The target is the bacterial acetyltransferase YpeA.

Target sequence: MKEWLPSANWDPVLTVRRAVPADARAIARTYVDCWRRAYAGILPASYLAGLSYEAFERHWKRTLSTGGWAFVSEVEGRIVGVASGGRSRRPRLGRGEIYVLYVDENWQGRGIGRCLFDACHYELAVRRCSGLVVWVLAANPARGFYERLGGVLADENTLEIAGVPLREVAYVWPD

Starting binder sequence: MRYTAEEVLDMLLEYVREVAEWDGISPDKLIEEIAKGGFFISFEYLEDNFPDADDDDLYDIQELSLKFAILLAKAIKARR

The predicted pose of the binder on its target:
Amino acid sequence: MKEWLPSANWDPVLTVRRAVPADARAIARTYVDCWRRAYAGILPASYLAGLSYEAFERHWKRTLSTGGWAFVSEVEGRIVGVASGGRSRRPRLGRGEIYVLYVDENWQGRGIGRCLFDACHYELAVRRCSGLVVWVLAANPARGFYERLGGVLADENTLEIAGVPLREVAYVWPD
Amino acid sequence: MRYTAEEVLDMLLEYVREVAEWDGISPDKLIEEIAKGGFFISFEYLEDNFPDADDDDLYDIQELSLKFAILLAKAIKARR
């Protein structure tokens, strides 16, 4: 095997790869844990505590078994990030969308989010989705990540989770 | 209007039947999980069921399906 290794600033065992159904439990843990942190103080604590790892595991296993796709970042065999996308919910803003992009807080600030974003963006282009949309909560400080990647603020919407109205904004990357 | 409340309820019940079978859980358990709002019926599924719906309709359909799931979950708990 050709032994190309990442630069010294990367763990040599860090990879970004396509998720398989066997990853569903680790993806669900990453997703739920990141959700709990992102919405702490925004959504009711009882709602966040009641999120089910098993329910999200079933969701991810089904999605990955039936034509959905995701990418995972992996460090020494442990999944530390996940991103997923597909057909845009608002095609007028762009035909592709990244639905999910989370990186474990202990691994943030190392370029993993960018790698996951780029993998999803490339996948959407391969699937002939022109333009890319990402929706993010208006109050989420991680919005700056999308701005640094060149996303342009294009729209906003209100959604309701656990009886709480939340404002979200859309960033777009034109073709 | 490109959809009715009855059509959204019918879609939700079919979704629950299909997904509960795939997951190997009861329809009641899946309804309770949906009602918690931790994950949603995908817009891809909604577009397939409501091909004439515009973007605003799809958001409304998703929201109405959640409201139906919440009502159904309350009825399930009341029977226990």

All structures and mutation effects here come from computation, with nothing measured by experiment.

## Position 23

We begin with D to L at position 23 of the binder, which is predicted to bind far worse. The aspartate forms salt bridges with the target's R58 and R62. Leucine cannot, which may be why this mutant has no reliable pose.

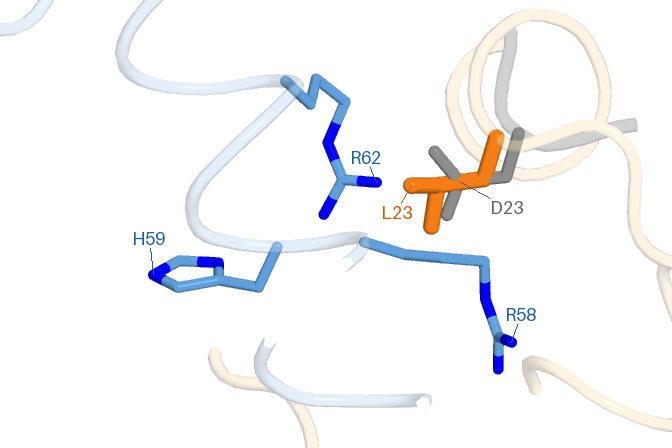
D to L at position 23, overlaid on the parent's pose, with the old side chain gray, the new one orange and target R58, H59 and R62 blue. In every panel, a dashed line is a polar contact in that particular model; the discussion ignores those that don't recur across predictions.

## Position 25

With I to Y at position 25, predicted binding is much weaker. This loop isoleucine rests against the target's R58. A large ring may fit poorly there, though the mutant's placement is too uncertain to tell.

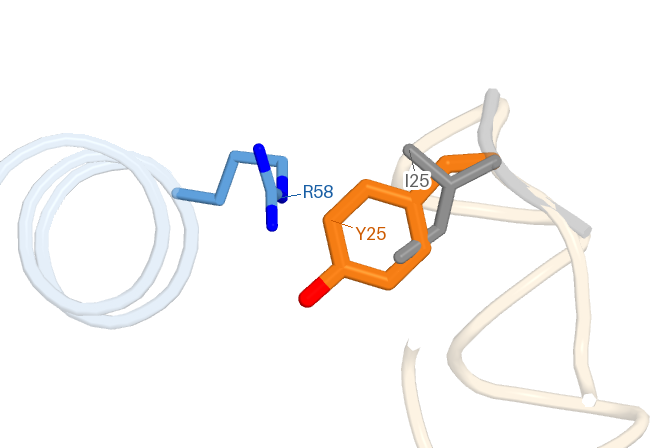
I to Y at position 25, overlaid on the parent's pose beside target R58.

## Positions 39 and 44

Next come F to N at position 39 and E to K at position 44, and predicted affinity decreases sharply. In the parent, F39 lies against target A55 and F56, while E44 has no steady partner. Losing the hydrophobic ring is the likelier cause, but neither mutation is tested alone, and no dependable pose emerges.

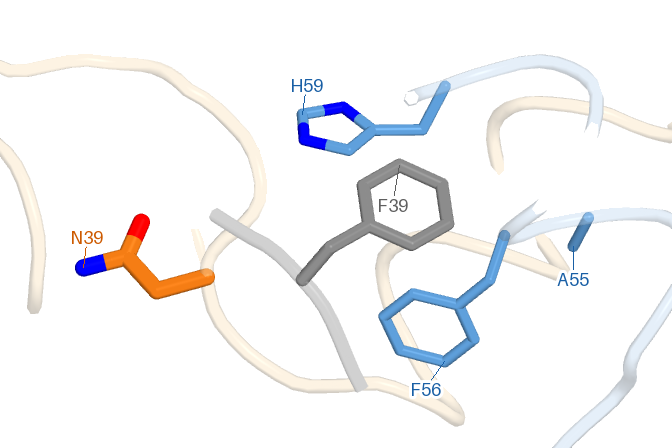
F to N at position 39, overlaid on the parent's pose near target A55, F56 and H59.

## Positions 55 and 59

Combining D to L at position 55 with Y to F at position 59 is computed to be highly unfavorable. From helix 4, D55 touches target P91 and Y59 touches target R90. Both mutations remove polar groups, but without a trustworthy pose the cause stays open.

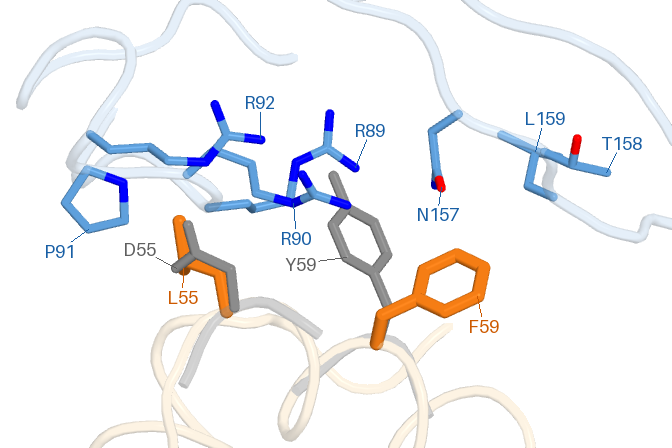
D to L at position 55 and Y to F at position 59, overlaid on the parent's pose near target R89, R90 and P91.

## Position 37

Now take G to Y at position 37: predicted affinity increases greatly. The helix 2 glycine only grazes target Y47. Tyrosine hydrogen-bonds to the target backbone at G50 and S52 and packs against L51, A55 and F56, apparently filling unused space. Elsewhere, binder K36, F40 and F43 gain contacts with target Y47, Y99 and R87, respectively, while D23 loses its salt bridge to target R58. This mutant becomes the parent.

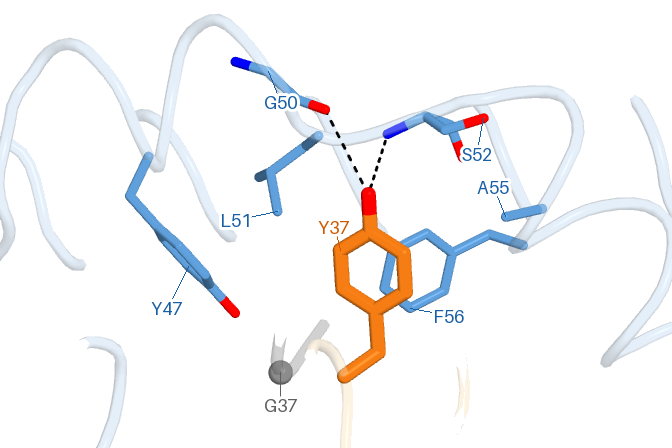
G to Y at position 37, with target G50, L51, S52, A55 and F56.

## Position 25 again

I to V at position 25 leaves predicted binding about the same. Valine, also branched and hydrophobic, still reaches target R58, so the extra carbon seems dispensable. The parent keeps isoleucine.

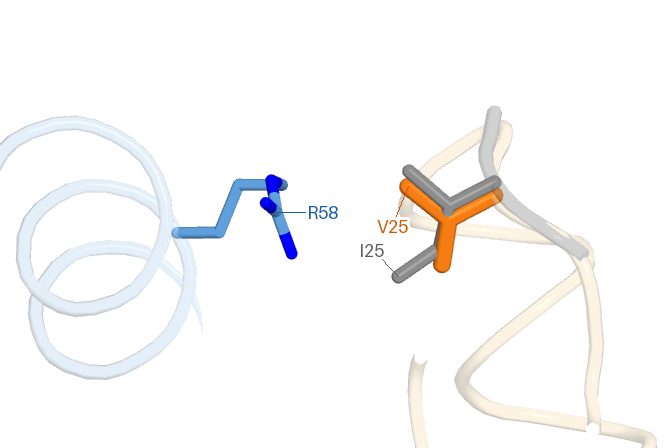
I to V at position 25, beside target R58.

## Positions 37 and 47

A mutant with Y to E at position 37 and E to R at position 47 is predicted to bind far worse. E37 loses both backbone hydrogen bonds and touches only target F56. At binder position 47, a salt bridge with target R87 gives way to two neighboring positive charges. Either change could be costly.

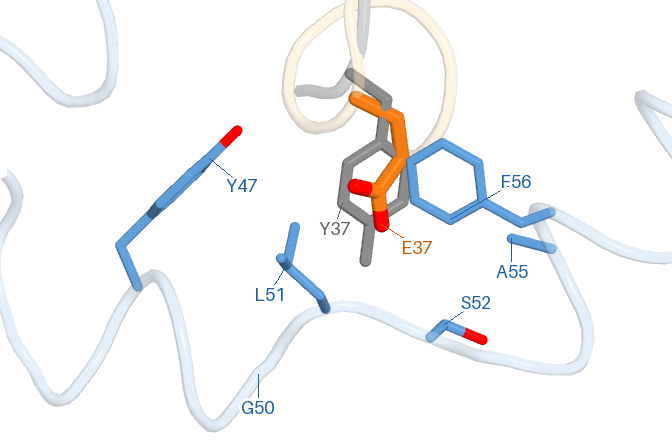
Y to E at position 37, with target G50, L51, S52, A55 and F56.

## Positions 23 and 58

When D to L at position 23 accompanies L to I at position 58, predicted binding is much weaker. In this parent, D23 lies against target R58 and L58 just brushes target R87. The mutant cannot be placed reliably, as with L23 alone earlier, so suspicion falls on that mutation.

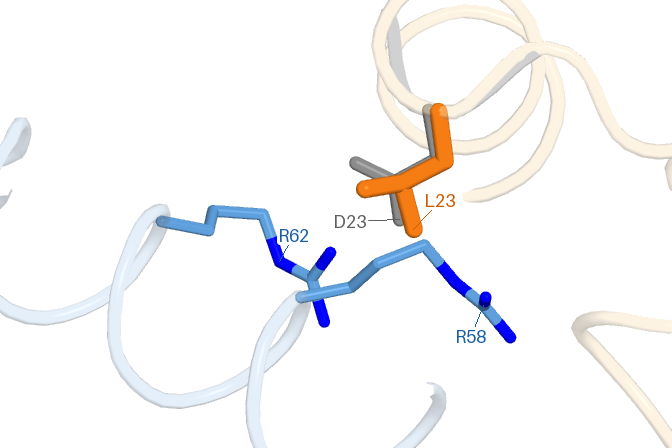
D to L at position 23, overlaid on the parent's pose near target R58 and R62.

## Positions 33 and 59

E to M at position 33 plus Y to Q at position 59 is computed to be very unfavorable. The parent's E33 touches target A55 and pairs with R58, a salt bridge methionine cannot make. Binder Y59 lies along target R89 and R90, hydrogen-bonding to the latter. No convincing pose results, and we cannot separate the two effects.

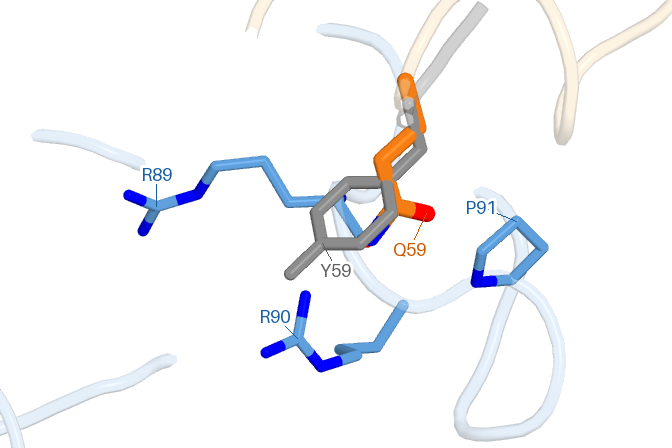
Y to Q at position 59, with target R89, R90 and P91.

## Positions 29 and 37

For K to S at position 29 with Y to H at position 37, predicted affinity decreases. Serine removes a positive charge near target R58, which ought to help. Histidine keeps contact with target L51, S52 and F56 but loses G50 and A55, and binder F40 leaves target Y99. The smaller ring probably does only part of tyrosine's job.

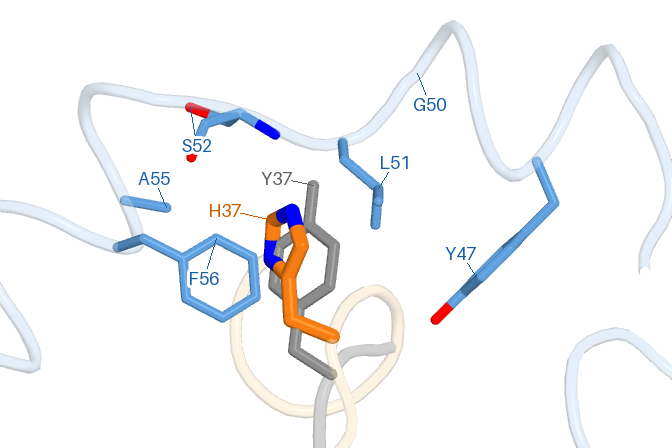
Y to H at position 37, with target G50, L51, S52, A55 and F56.

## Positions 29 and 47

Here we have K to R at position 29 and E to K at position 47, and the mutant is predicted to bind worse. R29 keeps a positive charge beside target R58, while K47 gives up the salt bridge to target R87. Both mutants with a basic residue at 47 fall behind, suggesting that the acid matters, though each carries a second mutation.

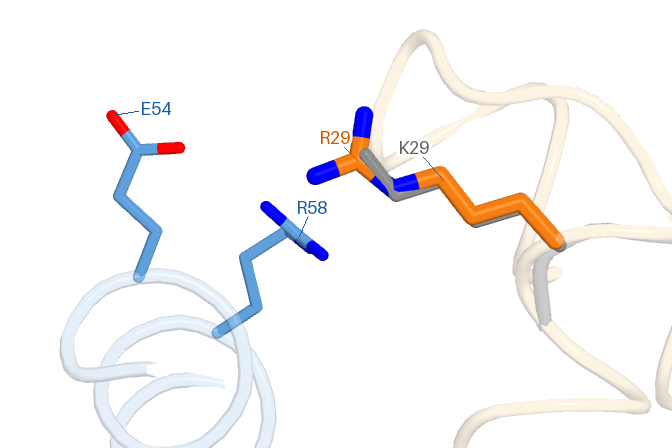
K to R at position 29, with target E54 and R58.

## Positions 43 and 56

With F to E at position 43 and D to E at position 56, predicted binding is stronger. On helix 3, E43 preserves the packing against target R87 and adds a salt bridge. That is the likelier source of the gain, since either acid at 56 only skims target P91. Binder E44 and L58 also pick up target T66 and R87, respectively, while Y59 lets go of target R90. Both mutations carry forward.

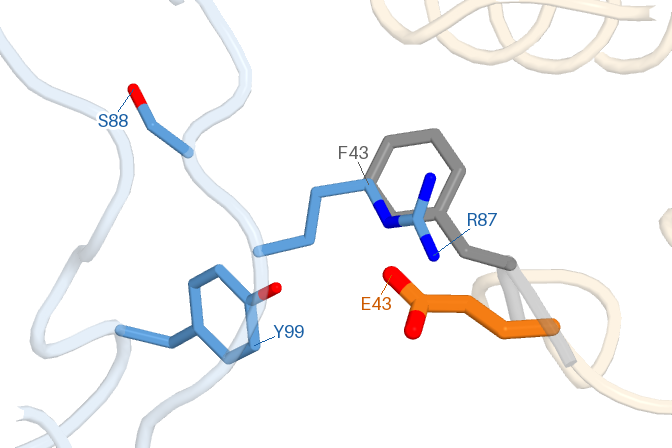
F to E at position 43, with target R87, S88 and Y99.

## Back to position 25

On this parent, I to Y at position 25 is computed to be unfavorable. Tyrosine touches target R58 and adds a hydrogen bond to it, but binder W22 loses contact with target R62. Perhaps the bulky ring disturbs its neighbors, which would fit the earlier tyrosine result and the tolerance of valine.

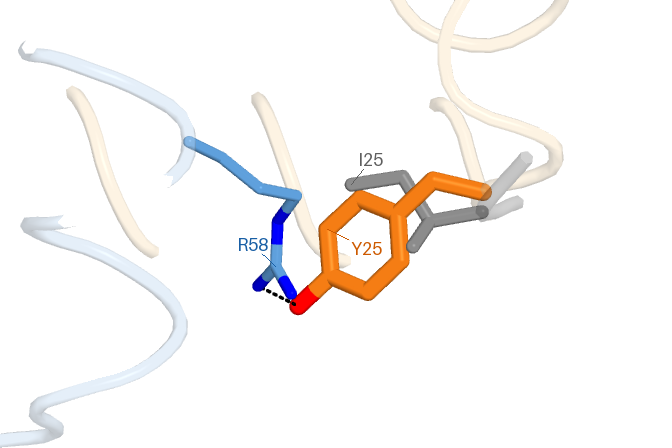
I to Y at position 25, beside target R58.

## Positions 39 and 59

Pair F to E at position 39 with Y to N at position 59, and predicted affinity decreases. E39 gains a hydrogen bond to target H59 and a salt bridge to R62, and binder N59 bonds to the target backbone at S88 and R89. Yet position 39 no longer covers target A55 and F56, and binder W22, Y37 and D55 also lose packing. The polar gains apparently cannot repay those losses.

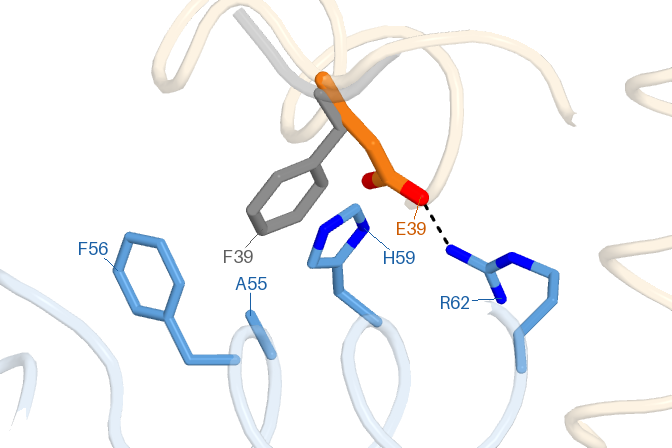
F to E at position 39, with target A55, F56, H59 and R62.

## Positions 22 and 42

The mutant with W to E at position 22 and S to Y at position 42 is predicted to bind better. In the parent, W22 on helix 1 covers target R62 and T66, while the loop serine scarcely reaches T66. Now Y42 covers both, and E22 forms a salt bridge with R62. The mutations seem complementary, although binder E44, D55 and L58 shed contacts. Both enter the parent.

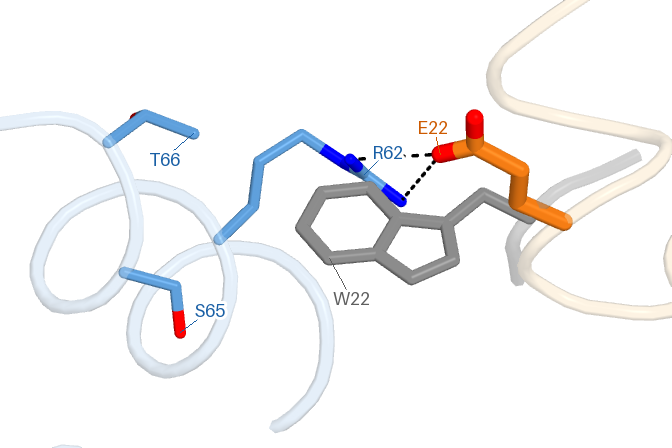
W to E at position 22, with target R62, S65 and T66.

## Positions 19 and 42

After V to L at position 19 and Y to F at position 42, predicted binding is weaker. L19 still touches target R62. F42 keeps R62 but trades target T66 for H59 and T63, and binder Y59 regains target R90. The missing hydroxyl or the larger leucine could be responsible; the contacts do not settle it.

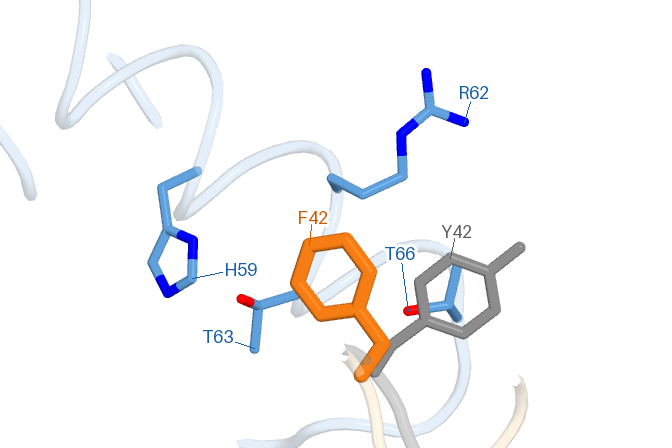
Y to F at position 42, with target H59, R62, T63 and T66.

## What YpeA wants from a binder

The best design carries E22, Y37, Y42, E43 and E56, and is predicted to bind far better than the start, with a confidently modelled interface.

Its sequence: MRYTAEEVLDMLLEYVREVAEEDGISPDKLIEEIAKYGFFIYEEYLEDNFPDADDEDLYDIQELSLKFAILLAKAIKARR

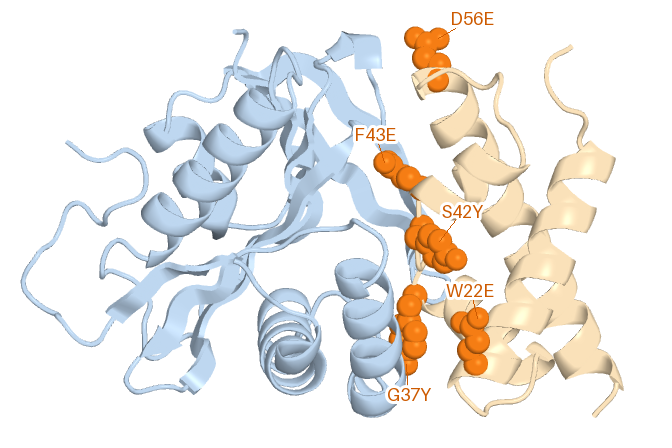
The final complex, with the target pale blue, the binder pale orange and side chains that differ from the start as orange spheres.

The predictions favor aromatic rings against the target's L51, A55 and F56 patch. The clearest case is tyrosine at binder position 37, which also hydrogen-bonds to the target backbone, with F39 alongside it. A tyrosine at 42, introduced together with E22, covers target R62 and T66.

Around these rings, the predictions favor acids facing the target's arginines: binder E22 and D23 at R62, E33 at R58, and E43, E47 and D55 at R87. Much of that evidence comes from paired mutations, as does the case for keeping Y59 against target R89. Position 25 suits a compact branched residue, isoleucine or valine.

The predictions argue against tyrosine at 25, positive charge at 47, hydrophobic replacements for the interface acids, and giving up the rings at 37 or 39, even where a polar substitute offers new bonds.